The binder covers a mixed surface on a rhodanese domain-containing protein from Candida: an acidic loop, a neighbouring loop ending in an arginine, and a stretch near the C-terminus rich in hydrophobic side chains.

Target: MTKIYSFSDLRFISRKTLKNWIQNGLSPSGKFLVIDVRDSDYIGGHIKNSINLPSNTFYDFLPNLYKKLYDDNIKVVVFHCMLSQSRGPSATLKFLRGIEEINQLEIKEHANNIDVFVLKGGFSKWQQDYGLDKSLTDNYNEEIWKFGME

Starting design, a helical minibinder of 93 residues: MAFTRAQLKIYFRIFRRKIEKYRRGEREIDAEELAFMVRFIRYYLEVLEKDPNAKPEEIEEARRAIRLAKRFYRKQARRERKKLRKEGRKKRR

Computed backbone of the complex, before any changes:
């Protein structure tokens, strides 16, 4: 029977854990990939080596993502948005639910064995601790983060 | 890495267009993305206010965009909170 995923099934990792993976170049399970689903709020910096799959078109790119994960032998995927409270978890659910729709058995089997996480706190918490560290964050613009809603 | 004034202007115009489409109901923008737009436009406004060549209409345009984006942020944040509350009630039933 097909697995039915809900928000309660989502697993989260801390920014400290992901920082360690980046510094070591590997997760405990092997190669990992960070997927940033931010839309126009992406331009103030991003996690080192992450790829941007904007949430508004994320579903359209899912087949390509499954193939990339297979081709690159990726064992762990980490999704996030700005806060990891809405777009990040939603994209993660779409990813998990979409595995059953994969036609190529080897790609489907690989995807079923990937450890899938959401980055707790999203980019907002990440940049607070690691924005200025060029080994952890690319293209960081410190000036944007000095401003708020006031 | 700092944006140039030309880059800031390009992104400002992109955000203005997205906010206008949101106002017309032609685009969805969640509250956190709107908050980022406010943050960015405030940075742009600071750059404009320090530029002796900036035109008054450019400054007023940025100020108006900030006010509009803040209003939409509050509206969208309330909408998102209301949606979560309704989903909580449905789960209890």
């Amino acid at each position: 029977m097909t697995k039915i995923y809900s928000f309660s099934d989502l697993r989260f990792i801390s920014r400290k854990t992901l920082k360690n993976w980046i510094q070591n170049g590997l997760s405990p399970s092997g190669k990992f990939l960070v997927i940033d689903v931010r839309d126009s709020d992406y331009i103030g910096g991003h996690i080192k080596n992450s790829i941007n799959l904007p949430s508004n078109t994320f579903y359209d790119f899912l087949p390509n993502l499954y193939k990339k994960l297979y081709d690159d032998n990726i064992k762990v995927v980490v999704f996030h948005c700005m806060l990891s409270q809405s777009r990040g978890p939603s994209a993660t659910l779409k990813f998990l639910r979409g595995i059953e729709e994969i036609n190529q058995l080897e790609i489907k089997e690989h995807a079923n064995n990937i450890d899938v996480f959401v980055l707790k706190g999203g980019f907002s918490k990440w940049q607070q601790d690691y924005g200025l560290d060029k080994s952890l964050t690319d293209n960081y613009n410190e000036e944007i983060w000095k401003f708020g809603m006031e | 890495m700092a944006f140039t004034r030309a880059q800031l202007k390009i992104y400002f115009r992109i955000f203005r267009r997205k906010i206008e489409k949101y106002r017309r109901g032609e685009r969805e923008i969640d509250a956190e993305e709107l908050a980022f737009m406010v943050r960015f436009i405030r940075y742009y406004l600071e750059v404009l206010e320090k530029d002796p060549n900036a035109k008054p209409e450019e400054i007023e345009e940025a100020r108006r965009a900030i006010r509009l984006a803040k209003r939409f942020y509050r509206k969208q944040a309330r909408r998102e909170r209301k949606k979560l509350r309704k989903e909580g009630r449905k789960k209890r039933r």

All structures and binding outcomes here are computational estimates, and none has been measured. Replaced residues are always the binder's, and the partners they touch are the target's.

What is the likely effect of histidine in place of Phe15, serine in place of Asp30 and asparagine in place of Glu32? Phe15 touches Ser40 and Ile43, Asp30 pairs with Arg87, and Glu32 meets Leu83.

Result: Likely a large loss in binding. No reliable complex emerges, so contacts cannot reveal the cause.

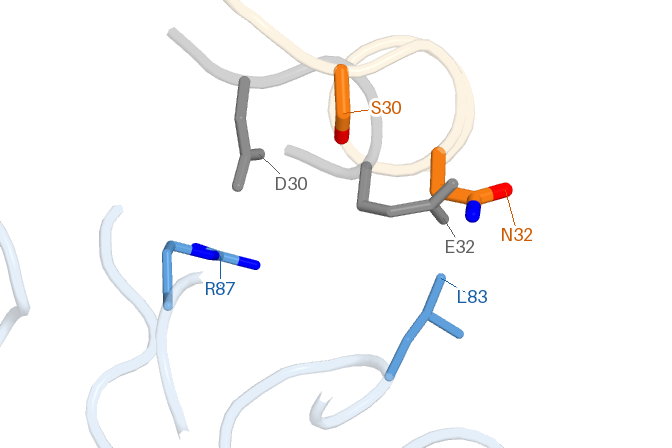
Asparagine in place of Glu32 and serine in place of Asp30 near the target's Leu83 and Arg87, with old side chains gray, new ones orange and target residues blue. The close-ups each come from a single predicted structure, whose polar contacts are dashed; the text goes by what most predictions agree on, which may be fewer bonds.

Does binding strengthen with lysine in place of Ala2, aspartate in place of Glu32, asparagine in place of Glu46 and proline in place of Arg92? Ala2 grazes Asn141, Glu32 meets Leu83, Glu46 touches Phe147 near Glu143, and Arg92 has no steady partner.

Result: Yes, predicted binding strengthens, and this variant becomes the current lead. Asp32 pairs with Arg87, and Pro92 reaches Phe12 and Gln85. Asn46 removes an acid beside Glu143, plausibly easing repulsion, though no replacement is isolated.

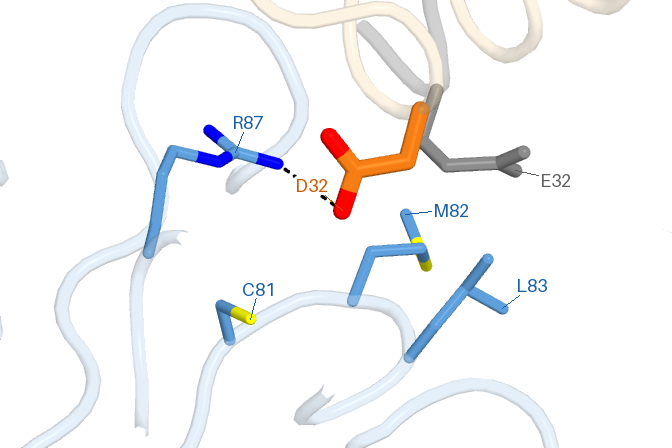
Aspartate in place of Glu32, with the target's Met82, Leu83 and Arg87.

Good idea or bad: phenylalanine in place of Met1, leucine in place of Phe3, tyrosine in place of Phe15 and tyrosine in place of Phe36? Met1 hydrogen-bonds to Tyr140's backbone, and all three phenylalanines touch Ile43, with Phe3 and Phe36 also meeting Ile144.

Result: Bad idea; predicted binding drops. Both tyrosines find backbone hydrogen bonds, but the Tyr140 bond disappears and positions 3 and 36 loosen against both isoleucines. Lost hydrophobic packing may outweigh the polar gains.

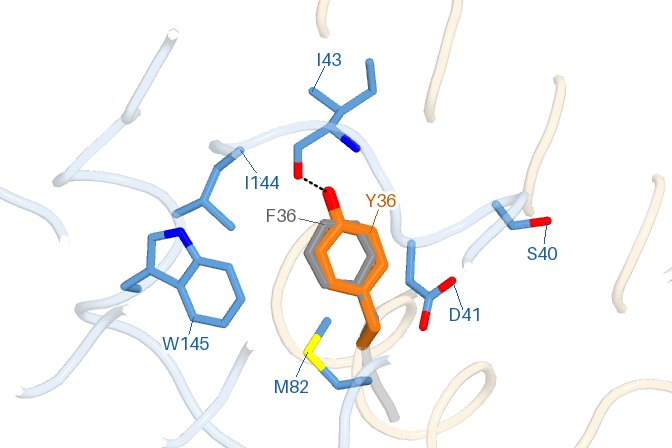
Tyrosine in place of Phe36, with the target's Ile43, Met82 and Ile144.

What should we expect from histidine in place of Phe36, histidine in place of Tyr43 and threonine in place of Arg89? Phe36 nestles against Ile43, Met82, Ile144 and Trp145; Tyr43 covers Glu143, Ile144 and Phe147; Arg89 touches Phe7.

Result: Likely a loss in binding. His43 keeps its partners, but Thr89 leaves Phe7 and His36 stops packing against the isoleucines. That hydrophobic spot probably disfavors polar rings.

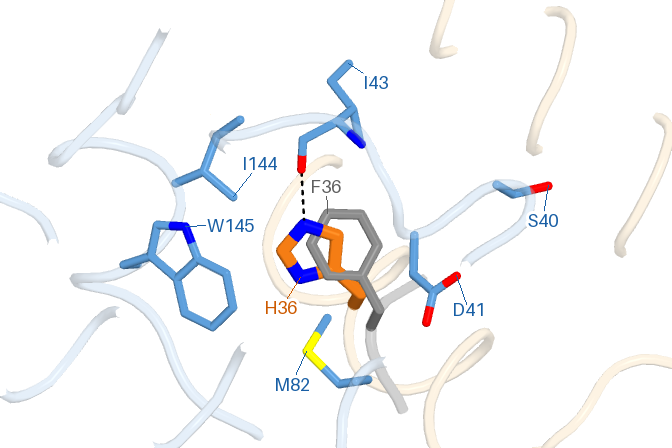
Histidine in place of Phe36, with the target's Ile43, Ile144 and Trp145.

Is the hold stronger with serine in place of Lys2, valine in place of Arg39, methionine in place of Phe40 and serine in place of Lys91? Lys2 grazes Asn141, Arg39 lies along Ile144, Trp145 and Phe147, Phe40 touches both isoleucines, and Lys91 meets Gln85.

Result: No, modelled binding gets far weaker. Val39 reaches only Ile144 and Gly148, Met40 leaves Ile43, and Ser91 loses Gln85. Smaller side chains may underfill the interface's centre.

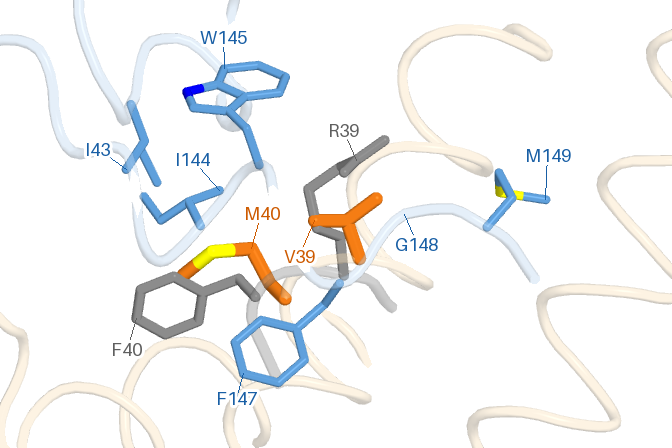
Valine in place of Arg39 and methionine in place of Phe40, with the target's Ile43, Ile144 and Phe147.

Is it a good idea to put glutamate in place of Asp32, threonine in place of Lys70 and alanine in place of Lys90? Asp32 pairs with Arg87, Lys70 with Glu150, and Lys90 has no steady partner.

Result: Neither good nor bad; predicted binding holds steady. Glu32 keeps its salt bridge, while Thr70 gives up the one to Glu150, suggesting that pairing is dispensable.

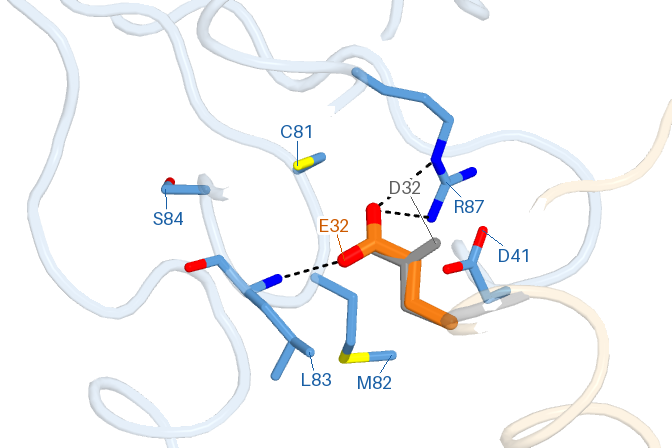
Glutamate in place of Asp32, with the target's Leu83 and Arg87.

What is the likely effect of tyrosine in place of Met1, leucine in place of Asp30 and asparagine in place of Asp32? Met1 bonds to Tyr140 through its backbone, and both aspartates pair with Arg87.

Result: Likely no real change. Tyr1 keeps the backbone bond and Leu30 still touches Arg87. Both salt bridges vanish, so they apparently contribute little.

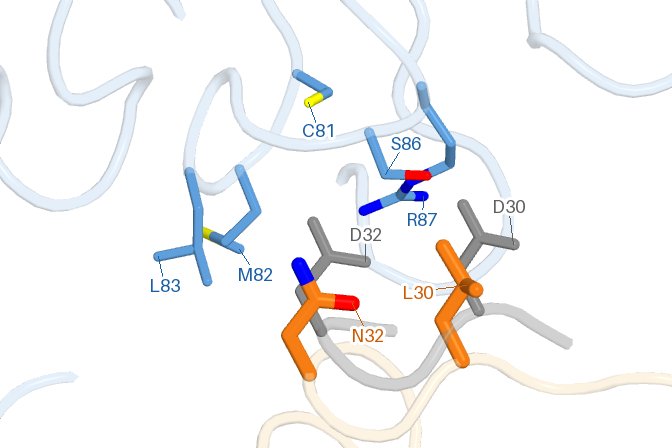
Asparagine in place of Asp32 and leucine in place of Asp30, with the target's Leu83 and Arg87.

Does binding strengthen with phenylalanine in place of Tyr11, glutamate in place of Lys18, glutamine in place of Arg42 and lysine in place of Arg93? Tyr11 touches Ile43, Lys18 bonds to Ser40, Arg42 bonds to Gly148's backbone, and Arg93 grazes Lys120.

Result: No, computed binding stays roughly where it was. Positions 18 and 93 disengage, but Phe11 and Gln42 preserve the Ile43 packing and Gly148 bond, which may matter more.

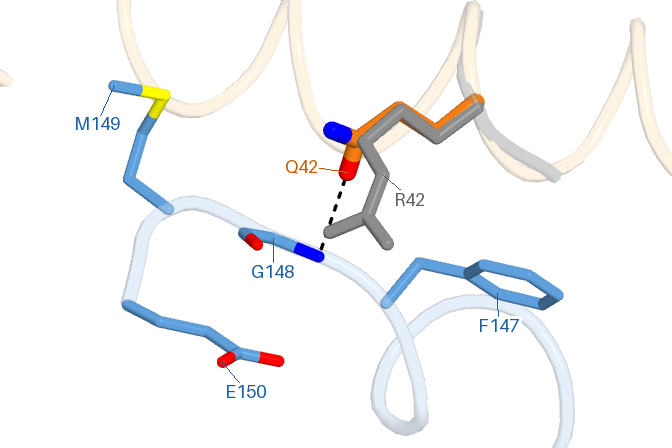
Glutamine in place of Arg42, with the target's Phe147 and Gly148.

Good idea or bad: proline in place of Asp30, lysine in place of Arg42 and phenylalanine in place of Lys91? Asp30 pairs with Arg87, Arg42 touches Phe147, Gly148 and Glu150, and Lys91 meets Gln85.

Result: Good idea; predicted affinity rises, and this becomes the current lead. Pro30 still touches Arg87, and Phe91 finds no steady partner. Lys42 bonds to the backbone of Gly148, Met149 and Glu150, perhaps securing the target's tail, though its share is uncertain.

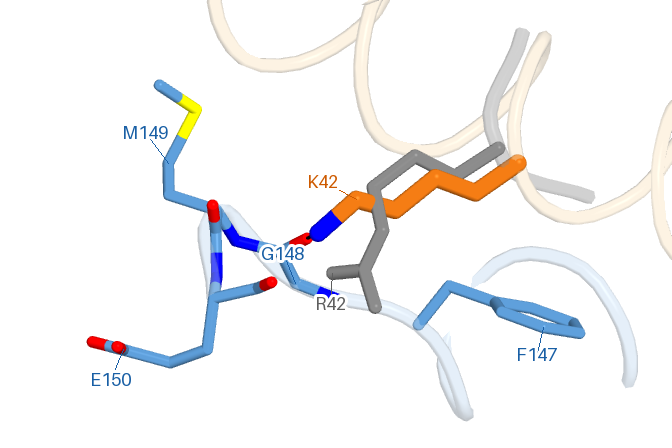
Lysine in place of Arg42, with the target's Gly148, Met149 and Glu150.

What should we expect from phenylalanine in place of Glu33, threonine in place of Lys42, isoleucine in place of Tyr43 and serine in place of Asn46? Glu33 engages Ser40 and Arg87, and the others all touch Phe147.

Result: Likely a large loss in binding. The model settles on no dependable arrangement. Shrinking three neighbours of Phe147 could be responsible, as could the bulky ring at 33.

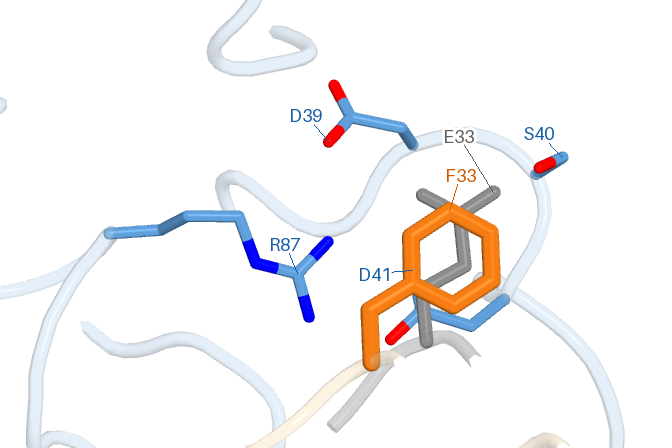
Phenylalanine in place of Glu33, with the target's Ser40, Asp41 and Arg87.

Is the hold stronger with leucine in place of Lys18, alanine in place of Val38, phenylalanine in place of Tyr73 and glutamine in place of Arg89? Lys18 bonds to Ser40, Val38 and Tyr73 touch Met149, and Arg89 meets Phe7.

Result: No, predicted binding barely moves. Leu18 and Ala38 only graze their partners, Phe73 keeps Met149, and Gln89 adds a bond to Ser8's backbone. These edges seem tolerant.

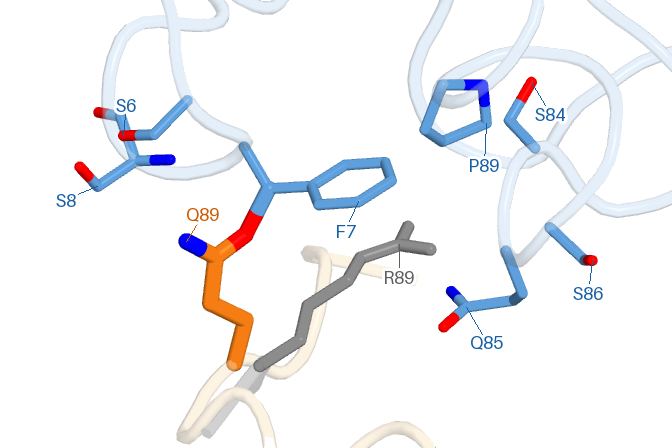
Glutamine in place of Arg89, with the target's Phe7 and Ser8.

Is it a good idea to put tyrosine in place of Phe3, leucine in place of Tyr11, arginine in place of Glu33 and arginine in place of Tyr43? Phe3 and Tyr11 touch Ile43, Glu33 pairs with Arg87, and Tyr43 covers Ile144 and Phe147.

Result: Bad idea; expected binding drops sharply. No trustworthy complex forms. Arg33 might repel the target's Arg87, and Arg43 would bring charge onto a hydrophobic patch.

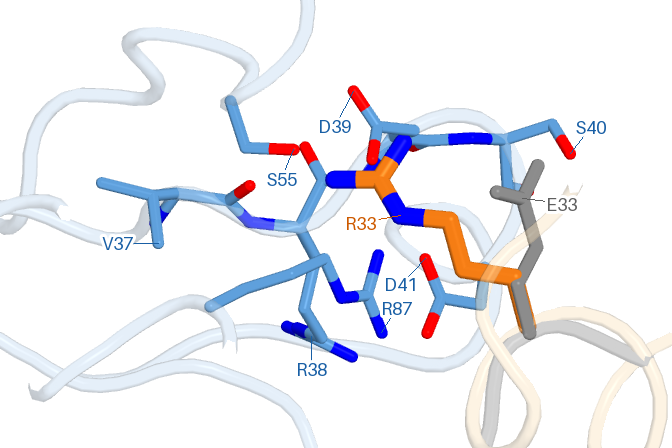
Arginine in place of Glu33, laid onto the earlier design's pose, with the target's Ser40, Asp41 and Arg87.

What is the likely effect of histidine in place of Phe36, glutamate in place of Lys42 and threonine in place of Tyr43? Both aromatics touch Ile144, and Lys42 bonds to the target's tail.

Result: Likely a large loss in binding. The binder's placement is uncertain. Hydrophobic cover presumably shrinks, and glutamate cannot donate lysine's hydrogen bonds.

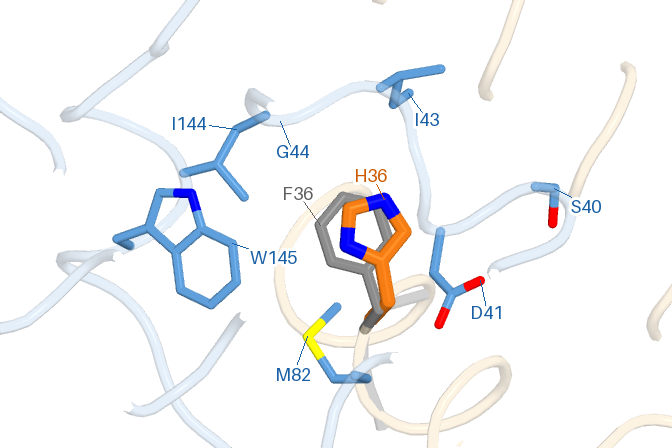
Histidine in place of Phe36, laid onto the earlier design's pose, with the target's Ile43, Met82 and Ile144.

Does binding strengthen with isoleucine in place of Arg39, methionine in place of Tyr73, leucine in place of Glu80 and tyrosine in place of Leu84? Arg39 bonds to the backbone of Trp145 and Phe147, Tyr73 touches Met149, and the others lack steady partners.

Result: Yes, predicted binding strengthens, and this becomes the current lead. Ile39 gives up those bonds but packs against Ile144, Phe147, Gly148 and Met149, reaching further than valine. Met73 barely meets Met149, while Leu80 and Tyr84 both engage Gln85. Either newly packed area could explain the gain.

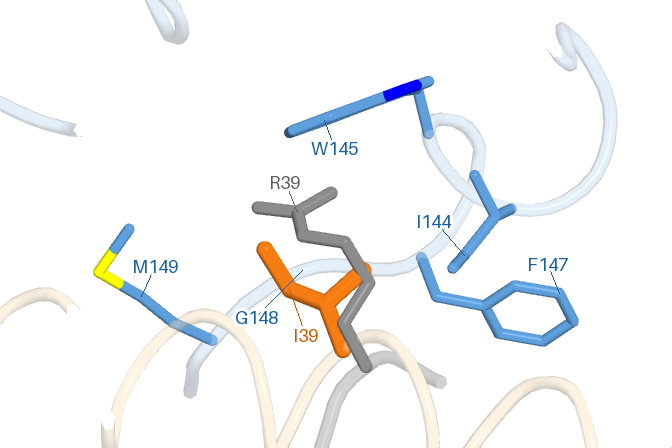
Isoleucine in place of Arg39, with the target's Ile144, Phe147 and Met149.

Good idea or bad: isoleucine in place of Lys2, methionine in place of Ile39, isoleucine in place of Arg74 and alanine in place of Pro92? Lys2 grazes Asn141, Ile39 packs around Phe147, Arg74 pairs with Glu150, and Pro92 touches Phe12 and Gln85.

Result: Bad idea; modelled binding falls steeply. Met39 keeps isoleucine's partners and adds Trp145, so its contacts do not explain the fall. Ile74 and Ala92 lose theirs, and Lys42 loses its Gly148 bond, any of which may contribute.

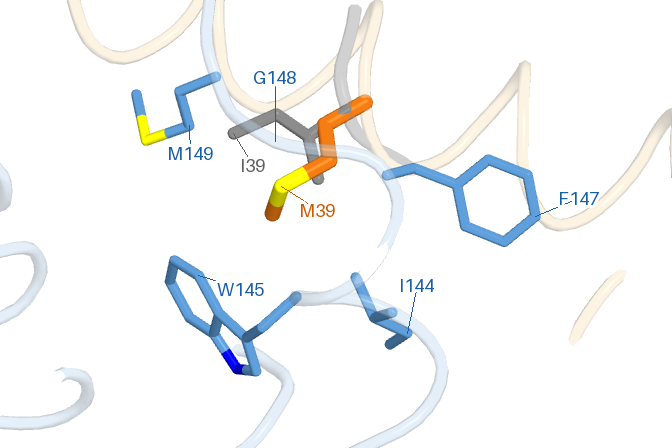
Methionine in place of Ile39, with the target's Ile144, Trp145 and Phe147.

The best design is the variant that introduces Ile39, Met73, Leu80 and Tyr84. It also carries Lys2, Pro30, Asp32, Lys42, Asn46, Phe91 and Pro92, and is predicted to bind far better than the start.

Final design: MKFTRAQLKIYFRIFRRKIEKYRRGEREIPADELAFMVIFIKYYLNVLEKDPNAKPEEIEEARRAIRLAKRFMRKQARRLRKKYRKEGRKFPR

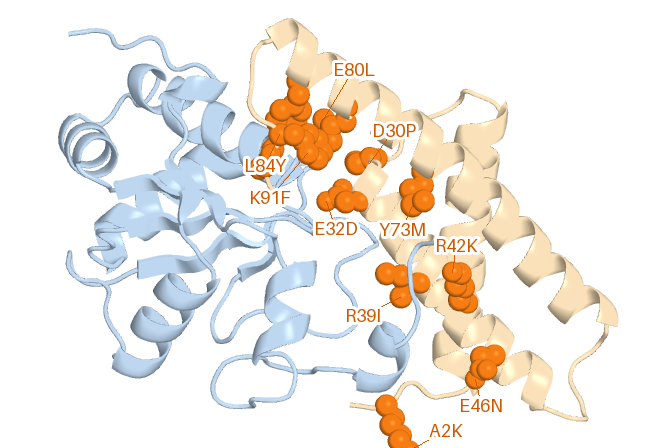
The final complex, with the target pale blue, the binder pale orange and side chains differing from the start as orange spheres.

What does this target want? The predictions favor hydrophobic cover over its Ile43, Ile144 and Phe147, supplied by the binder's Phe3, Phe36, Ile39, Phe40 and Tyr43. They favor a hydrogen-bond donor at binder position 42, such as lysine, for the target's tail, and a neutral residue at 46 beside its Glu143. The binder's Leu80, Tyr84 and Pro92 add packing around the target's Gln85, while binder positions 30 and 32 tolerate losing their charge.

The predictions discourage polar rings at binder position 36, small or charged side chains at 43, and an aromatic or positive residue instead of Glu33. Because replacements always come in groups, each preference remains an inference.